Tuning a nanobody against the YqcG toxin C-terminal domain

The target was a toxin YqcG C-terminal domain-containing protein from Bacillales.

Target sequence: MYKRSSFRKGTRVKAESEAPKNASGKMICPTCGKDIPDSITINTKNGPVKRIGYDLDHYPDTWAERVVSMKTGEVKPTRKEVLDEYNARLRVQCHECNISHKFEGIEGTYKGEIKE

Starting nanobody, numbered sequentially rather than by an antibody scheme: QVQLQESGGGLVQPGGSLRLSCSASGSTSRIRDMGWYRQALGKQRELVANIDSDGDLEYIDSVKGRFTISRDNAKNMVYLQMNSLKPEDTAVYFCNAEKNIGPSPYDFEEYWGQGTQVTVSS

In silico complex, binder last:
């Protein structure tokens, strides 16, 4: 019921359009200010794999918090309602910031046109 | 690895209808999403419609109610039924597929067709 899934394409497009950009139009991470590369390489058991350069971050409330809220509500959601929530209120974030968990619920201070 | 071939484009009058088809061939067993994008002259490519492996549908607002995406998994086909066509729908339409390459939502490869021209002219 509550397992993570791929994000809808419209969700990704919206998050990209809302992402802060540097002077050259490249997306930057709102929590650390670093440029987000077009792709990154991650190591898997089957060797290195190239993927999209950003993660989508559930913000301000994390996916875990949203799942708890839905499970403890009076009415259990449908799978569609879970997926609608999964695709709601997301921001672009660099992979390192996302997996670190240092910035969960933190707005970030990088709004665009950031140098250094 | 995956080859996508569009068909069904053409010239049509405003208010008319077209049905686009896209066949996927090659290593298709892990395709999760198939969809349609379009690119009008001088504009960026934009999403039109998408259908995922769970059957979840997505449309941009400008086509909602007029366009219908559907998928035949047994045939590795995706279709776009376009009704009530407007001159603004004139574009090259591209089939798109995402193929799973790992367990995370970000572990996918993208594949694109060559595009098929749709022209709606008065």
């Amino acid at each position: 019921m509550y397992k993570r899934s791929s994000f809808r394409k419209g969700t990704r497009v919206k998050a990209e359009s809302e992402a802060p950009k540097n002077a050259s139009g490249k997306m930057i991470c709102p929590t650390c200010g670093k440029d987000i590369p077009d792709s990154i390489t991650i190591n898997t058991k089957n060797g290195p794999v190239k993927r999209i350069g950003y993660d989508l971050d559930h913000y301000p409330d994390t996916w875990a918090e949203r799942v708890v809220s839905m499970k403890t509500g009076e009415v259990k959601p449908t799978r569609k309602e879970v997926l609608d929530e999964y695709n709601a209120r997301l921001r672009v974030q660099c992979h390192e910031c996302n997996i670190s968990h240092k910035f969960e619920g933190i707005e970030g201070t990088y709004k665009g046109e950031i140098k250094e | 690895q995956v080859q996508l071939q569009e068909s069904g484009g053409g010239l049509v009058q405003p208010g008319g209808s077209l049905r686009l088809s896209c066949s996927a061939s090659g290593s298709t067993s892990r395709i999760r999403d198939m969809g349609w994008y379009r690119q009008a002259l001088g504009k960026q490519r934009e999403l039109v419609a998408n259908i995922d492996s769970d059957g979840d549908l997505e449309y941009i607002d400008s086509v909602k109610g007029r366009f219908t995406i559907s998928r035949d998994n047994a045939k590795n086909m995706v279709y776009l039924q376009m009704n009530s066509l407007k001159p603004e729908d004139t574009a090259v339409y591209f089939c798109n597929a995402e193929k799973n390459i790992g367990p995370s939502p970000y572990d996918f490869e993208e594949y694109w067709g060559q595009g098929t021209q749709v022209t709606v002219s008065s």

Every structure and binding outcome here was computed, and nothing was measured.

The first mutant was E58Q, in the nanobody's CDR2. Glu58 lay against the target's Arg8 and Lys9 and hydrogen bonded to the backbone of Lys9 and Gly10. Given E58Q, the model expected weaker binding than for the starting design, and it could not place the mutant reliably. Glutamine keeps the shape but drops the charge, which probably mattered beside these basic residues.

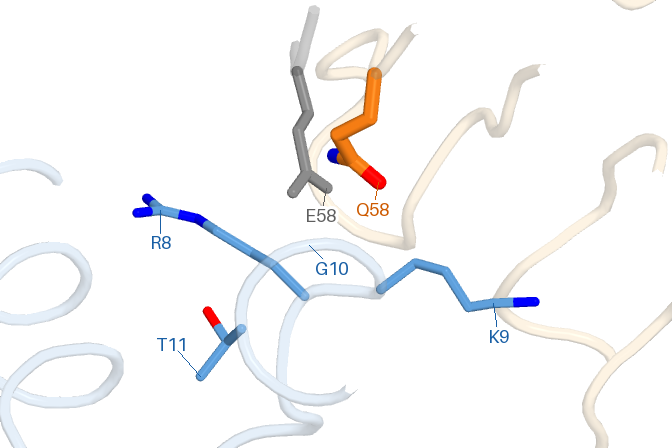
E58Q with the target's Arg8, Lys9, Gly10 and Thr11, showing the old side chain in gray, the new one in orange and target residues in blue. The close-ups each come from a single predicted structure, whose polar contacts are dashed; the text goes by what most predictions agree on, which may be fewer bonds.

F108L changed a CDR3 phenylalanine that only grazed the target's Arg12. With it applied, predicted binding went down. No dependable pose emerged, and so faint a contact does little to explain the loss.

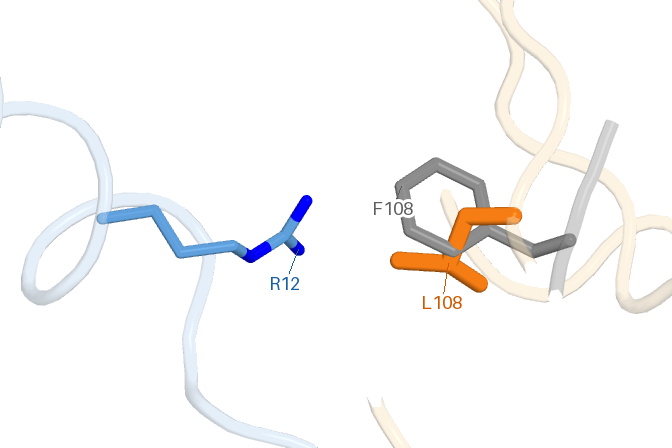
F108L beside the target's Arg12.

E58D shortened the glutamate that reached the target's Lys9 and Gly10 backbone. This variant was predicted to bind worse, and its placement was uncertain. The charge was intact, so reach appeared to matter too.

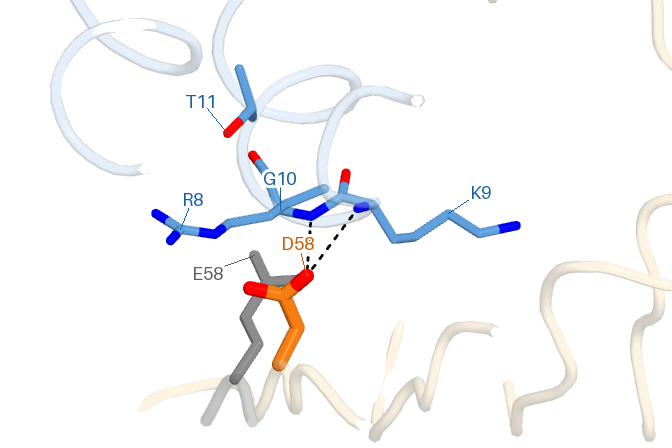
E58D with the target's Arg8, Lys9, Gly10 and Thr11.

R32T replaced a CDR1 arginine that sat near another positive charge, the target's Arg12. The model expected diminished binding and found no convincing pose. Removing a possible repulsion brought no benefit, for reasons the contacts left unclear.

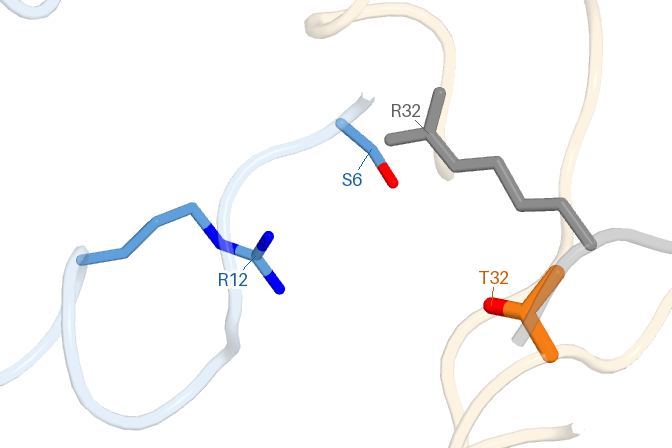
R32T near the target's Ser6 and Arg12.

D56E lengthened a CDR2 aspartate that formed a salt bridge with the target's Arg8. Predicted binding stayed about flat, and the starting design remained the current lead. Glu56 kept the bridge, while the nanobody's Phe108 picked up contact with the target's Ile52. Arginine's flexible side chain could presumably meet an acid of either length.

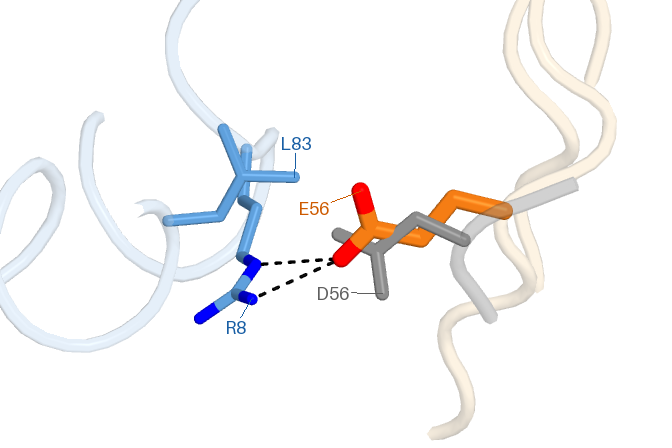
D56E with the target's Arg8 and Leu83.

E98R reversed the charge of a CDR3 glutamate that rested against the target's Lys9 and formed salt bridges with it and Arg12. The variant bound worse in the prediction, with no trustworthy pose. An arginine facing those positive side chains would probably turn attraction into repulsion.

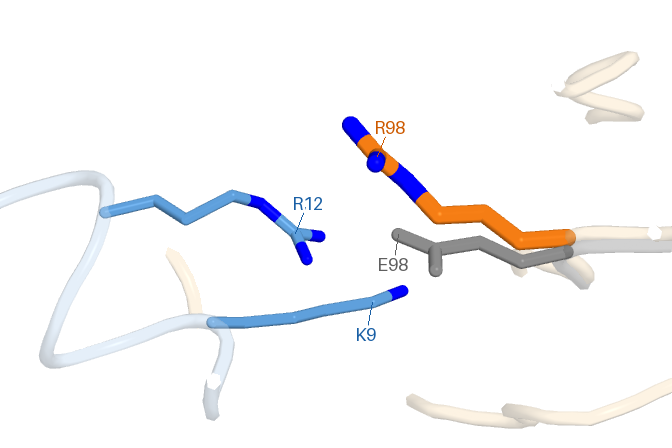
E98R laid onto the earlier design's pose, with the target's Lys9 and Arg12.

N100Q lengthened a CDR3 asparagine that had no consistent contact with the target. Given this mutation, the model expected greatly improved binding, and the mutant became the current lead. Gln100 made no lasting contact either, but other nanobody residues changed theirs. Asp33 gained a hydrogen bond to the target's Ser6 and a salt bridge with Arg12, and Asp56 settled against Leu83, while Tyr37 and Glu98 lost their packing against Lys9. The benefit was probably indirect, perhaps through the shape of the loop.

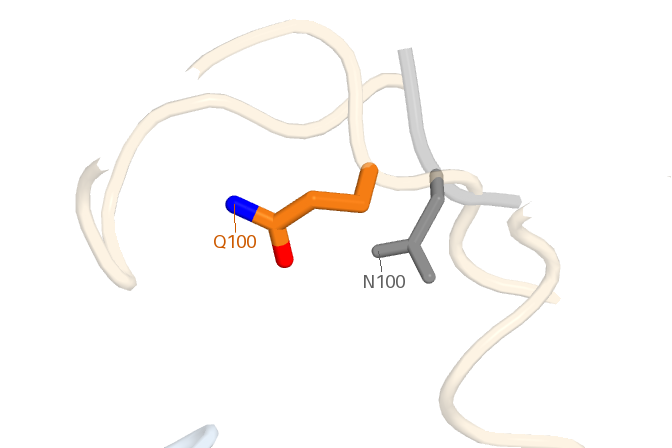
N100Q, with no target residue close enough to be drawn.

On that background, N50Q extended a CDR2 asparagine that lay against the target's Lys9. Predicted binding fell sharply from that of the current lead, and the model could not settle on a pose. The longer amide may have crowded the space around the lysine.

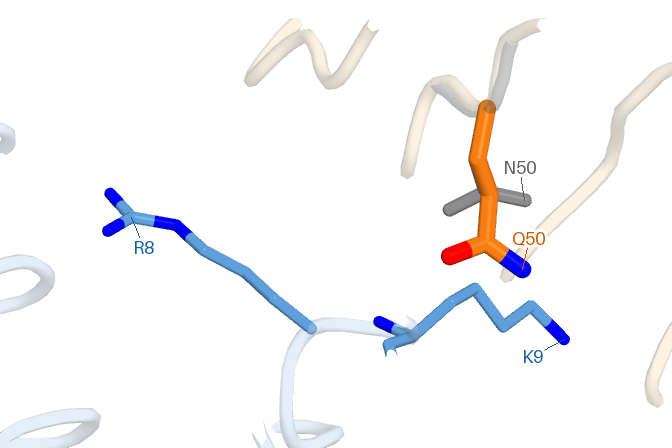
N50Q laid onto the earlier design's pose, with the target's Arg8 and Lys9.

E98D shortened the acid that bridged to the target's Lys9 and Arg12. This variant was predicted to bind far worse and could not be positioned reliably. Taken with E98R, this suggested that the site needed both a negative charge and glutamate's length.

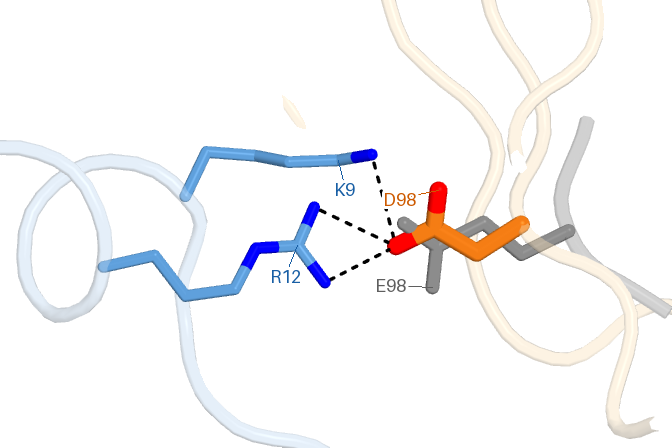
E98D with the target's Lys9 and Arg12.

D56G removed the side chain that paired with the target's Arg8 and touched Leu83. The model expected much weaker binding and offered no dependable pose. Since glutamate had been tolerated earlier, losing the acid was a likely cause, although glycine may also have loosened the loop.

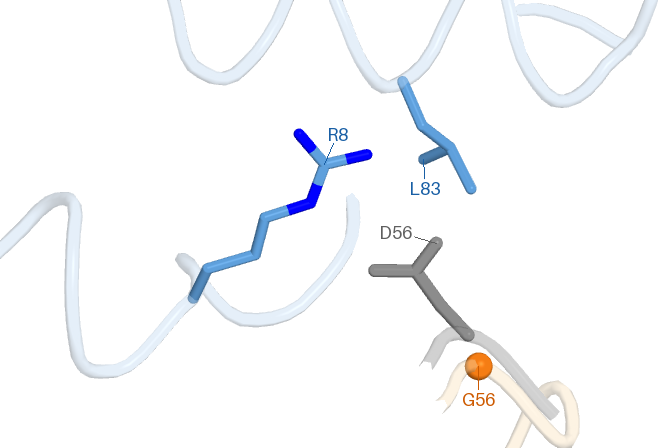
D56G with the target's Arg8 and Leu83.

E58R put a positive charge where glutamate had met the target's Arg8, Lys9 and Gly10. With it in place, predicted binding dropped steeply, and the pose was uncertain. Arginine cannot accept hydrogen bonds from backbone amides, and the neighboring basic residues would probably repel it.

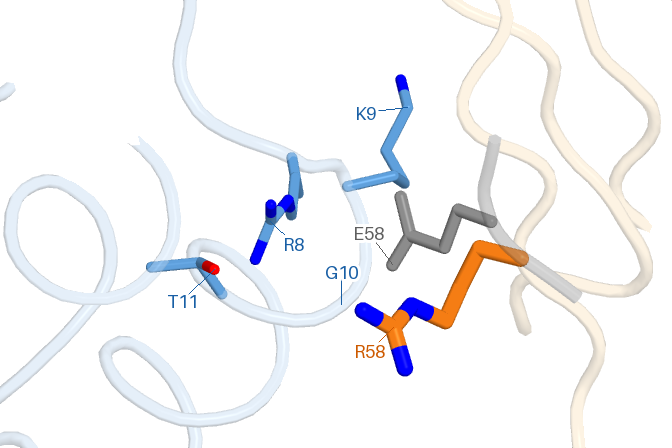
E58R with the target's Arg8, Lys9, Gly10 and Thr11.

D33N neutralized the CDR1 aspartate that hydrogen bonded to the target's Ser6 and formed a salt bridge with Arg12. The variant was predicted to bind worse than the current lead. Asn33 only brushed Ser6 and Lys9, so the lost interactions were the likely cost.

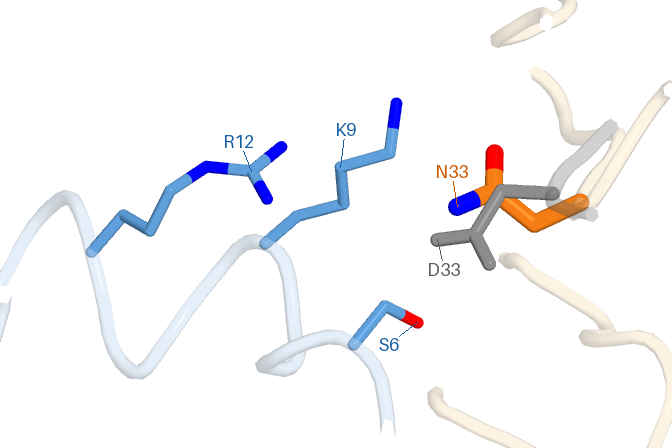
D33N with the target's Ser6, Lys9 and Arg12.

E58S swapped in a small hydroxyl side chain for the glutamate lying along the target's Arg8, Lys9 and Gly10. The model expected greatly diminished binding and gave no credible placement. Serine has neither the charge nor the reach that the other mutations here had pointed to.

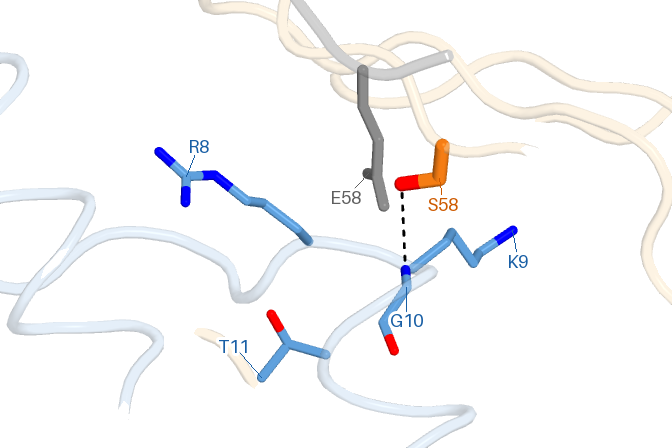
E58S with the target's Arg8, Lys9, Gly10 and Thr11.

R32Y replaced the arginine that, in the current lead, rested on the target's Ser6 and remained close to Arg12. Predicted binding went down a long way, with no reliable pose. Both threonine and tyrosine had now fared worse, so Arg32 may have had a structural role that its target contacts did not reveal.

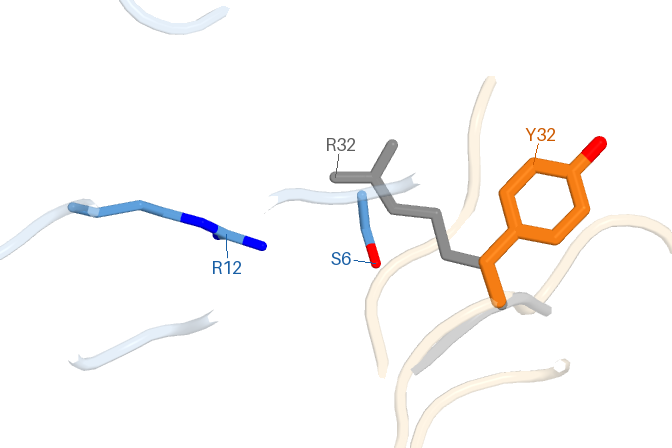
R32Y laid onto the earlier design's pose, with the target's Ser6 and Arg12.

D107E lengthened a CDR3 aspartate that leaned on Ile42, in a strand of the target. This variant was predicted to bind better and became the current lead. Glu107 lay against the target's Val49 instead. The nanobody's Tyr106 gained a backbone-to-backbone hydrogen bond with Ile52, Pro105 met Ser6, and Glu98 regained its packing against Lys9. Meanwhile, Arg32 and Asp33 let go of Ser6, and Asp33 lost its bridge to Arg12. The extra carbon may have helped CDR3 line up with the target's strand, outweighing the losses in CDR1.

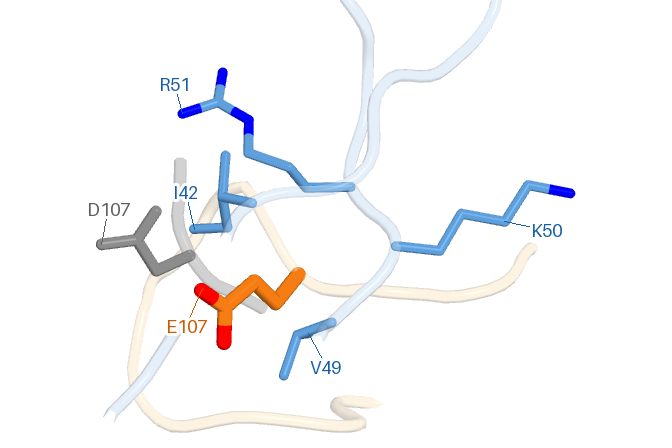
D107E with the target's Ile42, Val49, Lys50 and Arg51.

N50D, made with both N100Q and D107E in place, put an acid at the asparagine touching the target's Lys9. The model expected weaker binding than for the current lead. Asp50 kept the contact and even added a salt bridge to Lys9, so the contacts alone did not explain the result. With the nanobody's Glu58 and Glu98 already near that lysine, another charge may have cost more to bury than it returned.

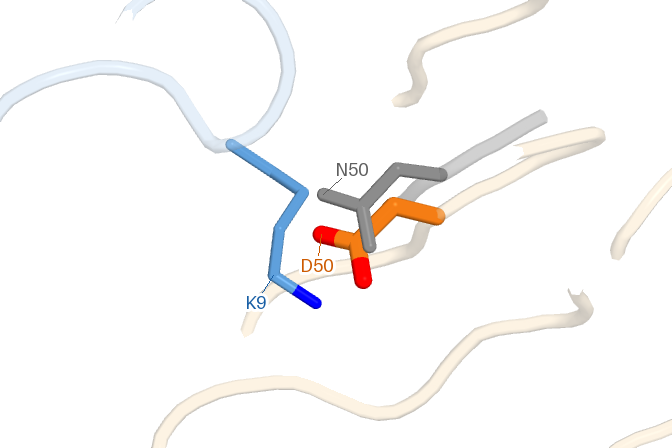
N50D beside the target's Lys9.

Y106F removed the hydroxyl from a CDR3 tyrosine that nestled against the target's Arg51, Ile52 and Asp55 and hydrogen bonded to the backbone of Ile52 and Leu56. Predicted binding fell sharply. Phe106 kept the packing and the Ile52 bond, and added contact with Phe7 and Leu56. Elsewhere, the nanobody's Asp33 regained its bridge to the target's Arg12, and Glu107 touched Arg51. The hydrogen bond to Leu56 was gone, however, which suggested that the hydroxyl was worth more than all these gains.

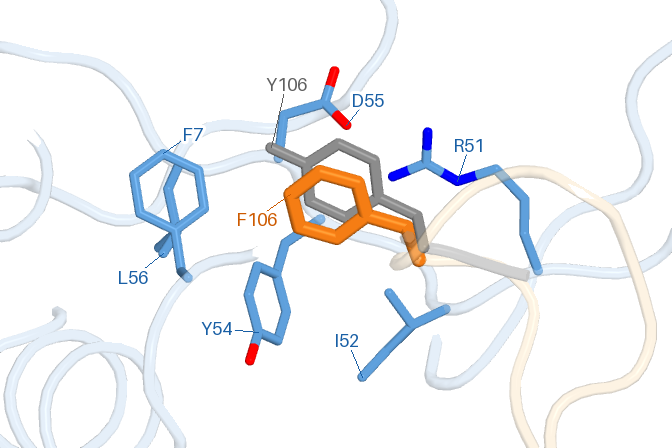
Y106F with the target's Phe7, Arg51, Ile52, Tyr54, Asp55 and Leu56.

D33N was then tried on the current lead, where Asp33 only skimmed the target's Lys9. The variant was predicted to bind about as well, and it was not carried forward. Asn33 made the same faint contact. This mutation had hurt when there was a salt bridge and a hydrogen bond to lose, so its cost apparently depended on the rest of the design.

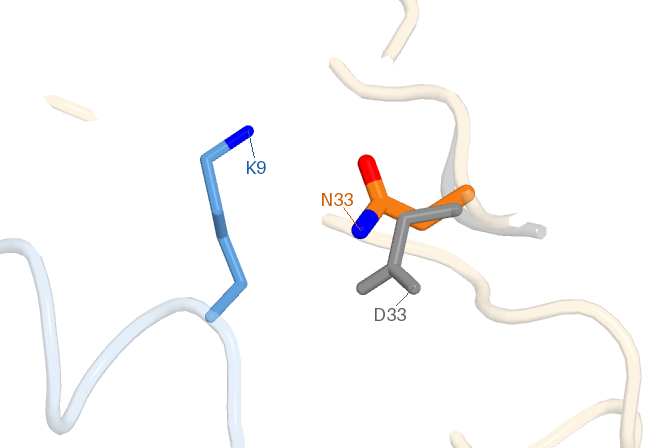
D33N beside the target's Lys9.

The best design overall carried N100Q and D107E, both in CDR3. It was predicted to bind far better than the starting nanobody, though confidence in its modelled interface was only moderate.

Final sequence: QVQLQESGGGLVQPGGSLRLSCSASGSTSRIRDMGWYRQALGKQRELVANIDSDGDLEYIDSVKGRFTISRDNAKNMVYLQMNSLKPEDTAVYFCNAEKQIGPSPYEFEEYWGQGTQVTVSS

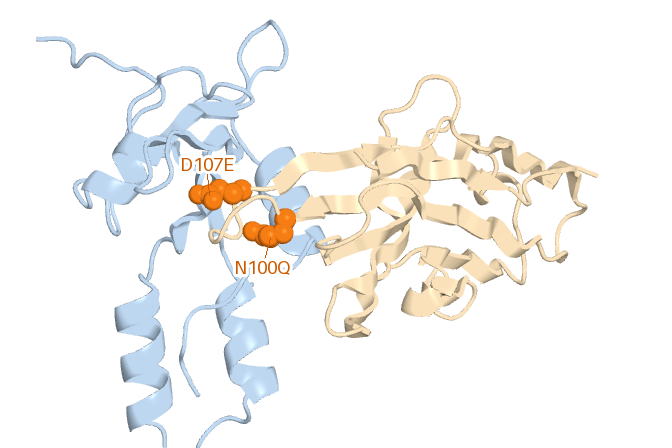
The whole final complex, with the target in pale blue, the nanobody in pale orange and the side chains that differ from the start as orange spheres.

The predictions favored a binder that meets the target's basic stretch, from Arg8 to Arg12, with well-placed acids. That meant glutamate at nanobody position 58 for the Lys9 and Gly10 backbone, and glutamate at 98 for the Lys9 and Arg12 side chains. Position 56 took either acid when facing Arg8, although that bridge was not among the final design's contacts. Around Lys9 itself, the nanobody's Tyr37, Leu47, Asn50 and Asn96 provided neutral surroundings, and asparagine at 50 did better than a longer or a charged replacement.

Along the target's strands, the predictions favored tyrosine at nanobody position 106, with its ring against Arg51, Ile52 and Asp55 and its hydroxyl available to the Leu56 backbone. They also preferred glutamate at 107 against Val49, phenylalanine at 108 against Arg12 and Ile52, and, for less obvious reasons, glutamine at 100 and arginine at 32. The changes to avoid were shortening or reversing the acids at 58 and 98, neutralizing 58, stripping the side chain from 56, adding an acid at 50 and removing the hydroxyl from Tyr106.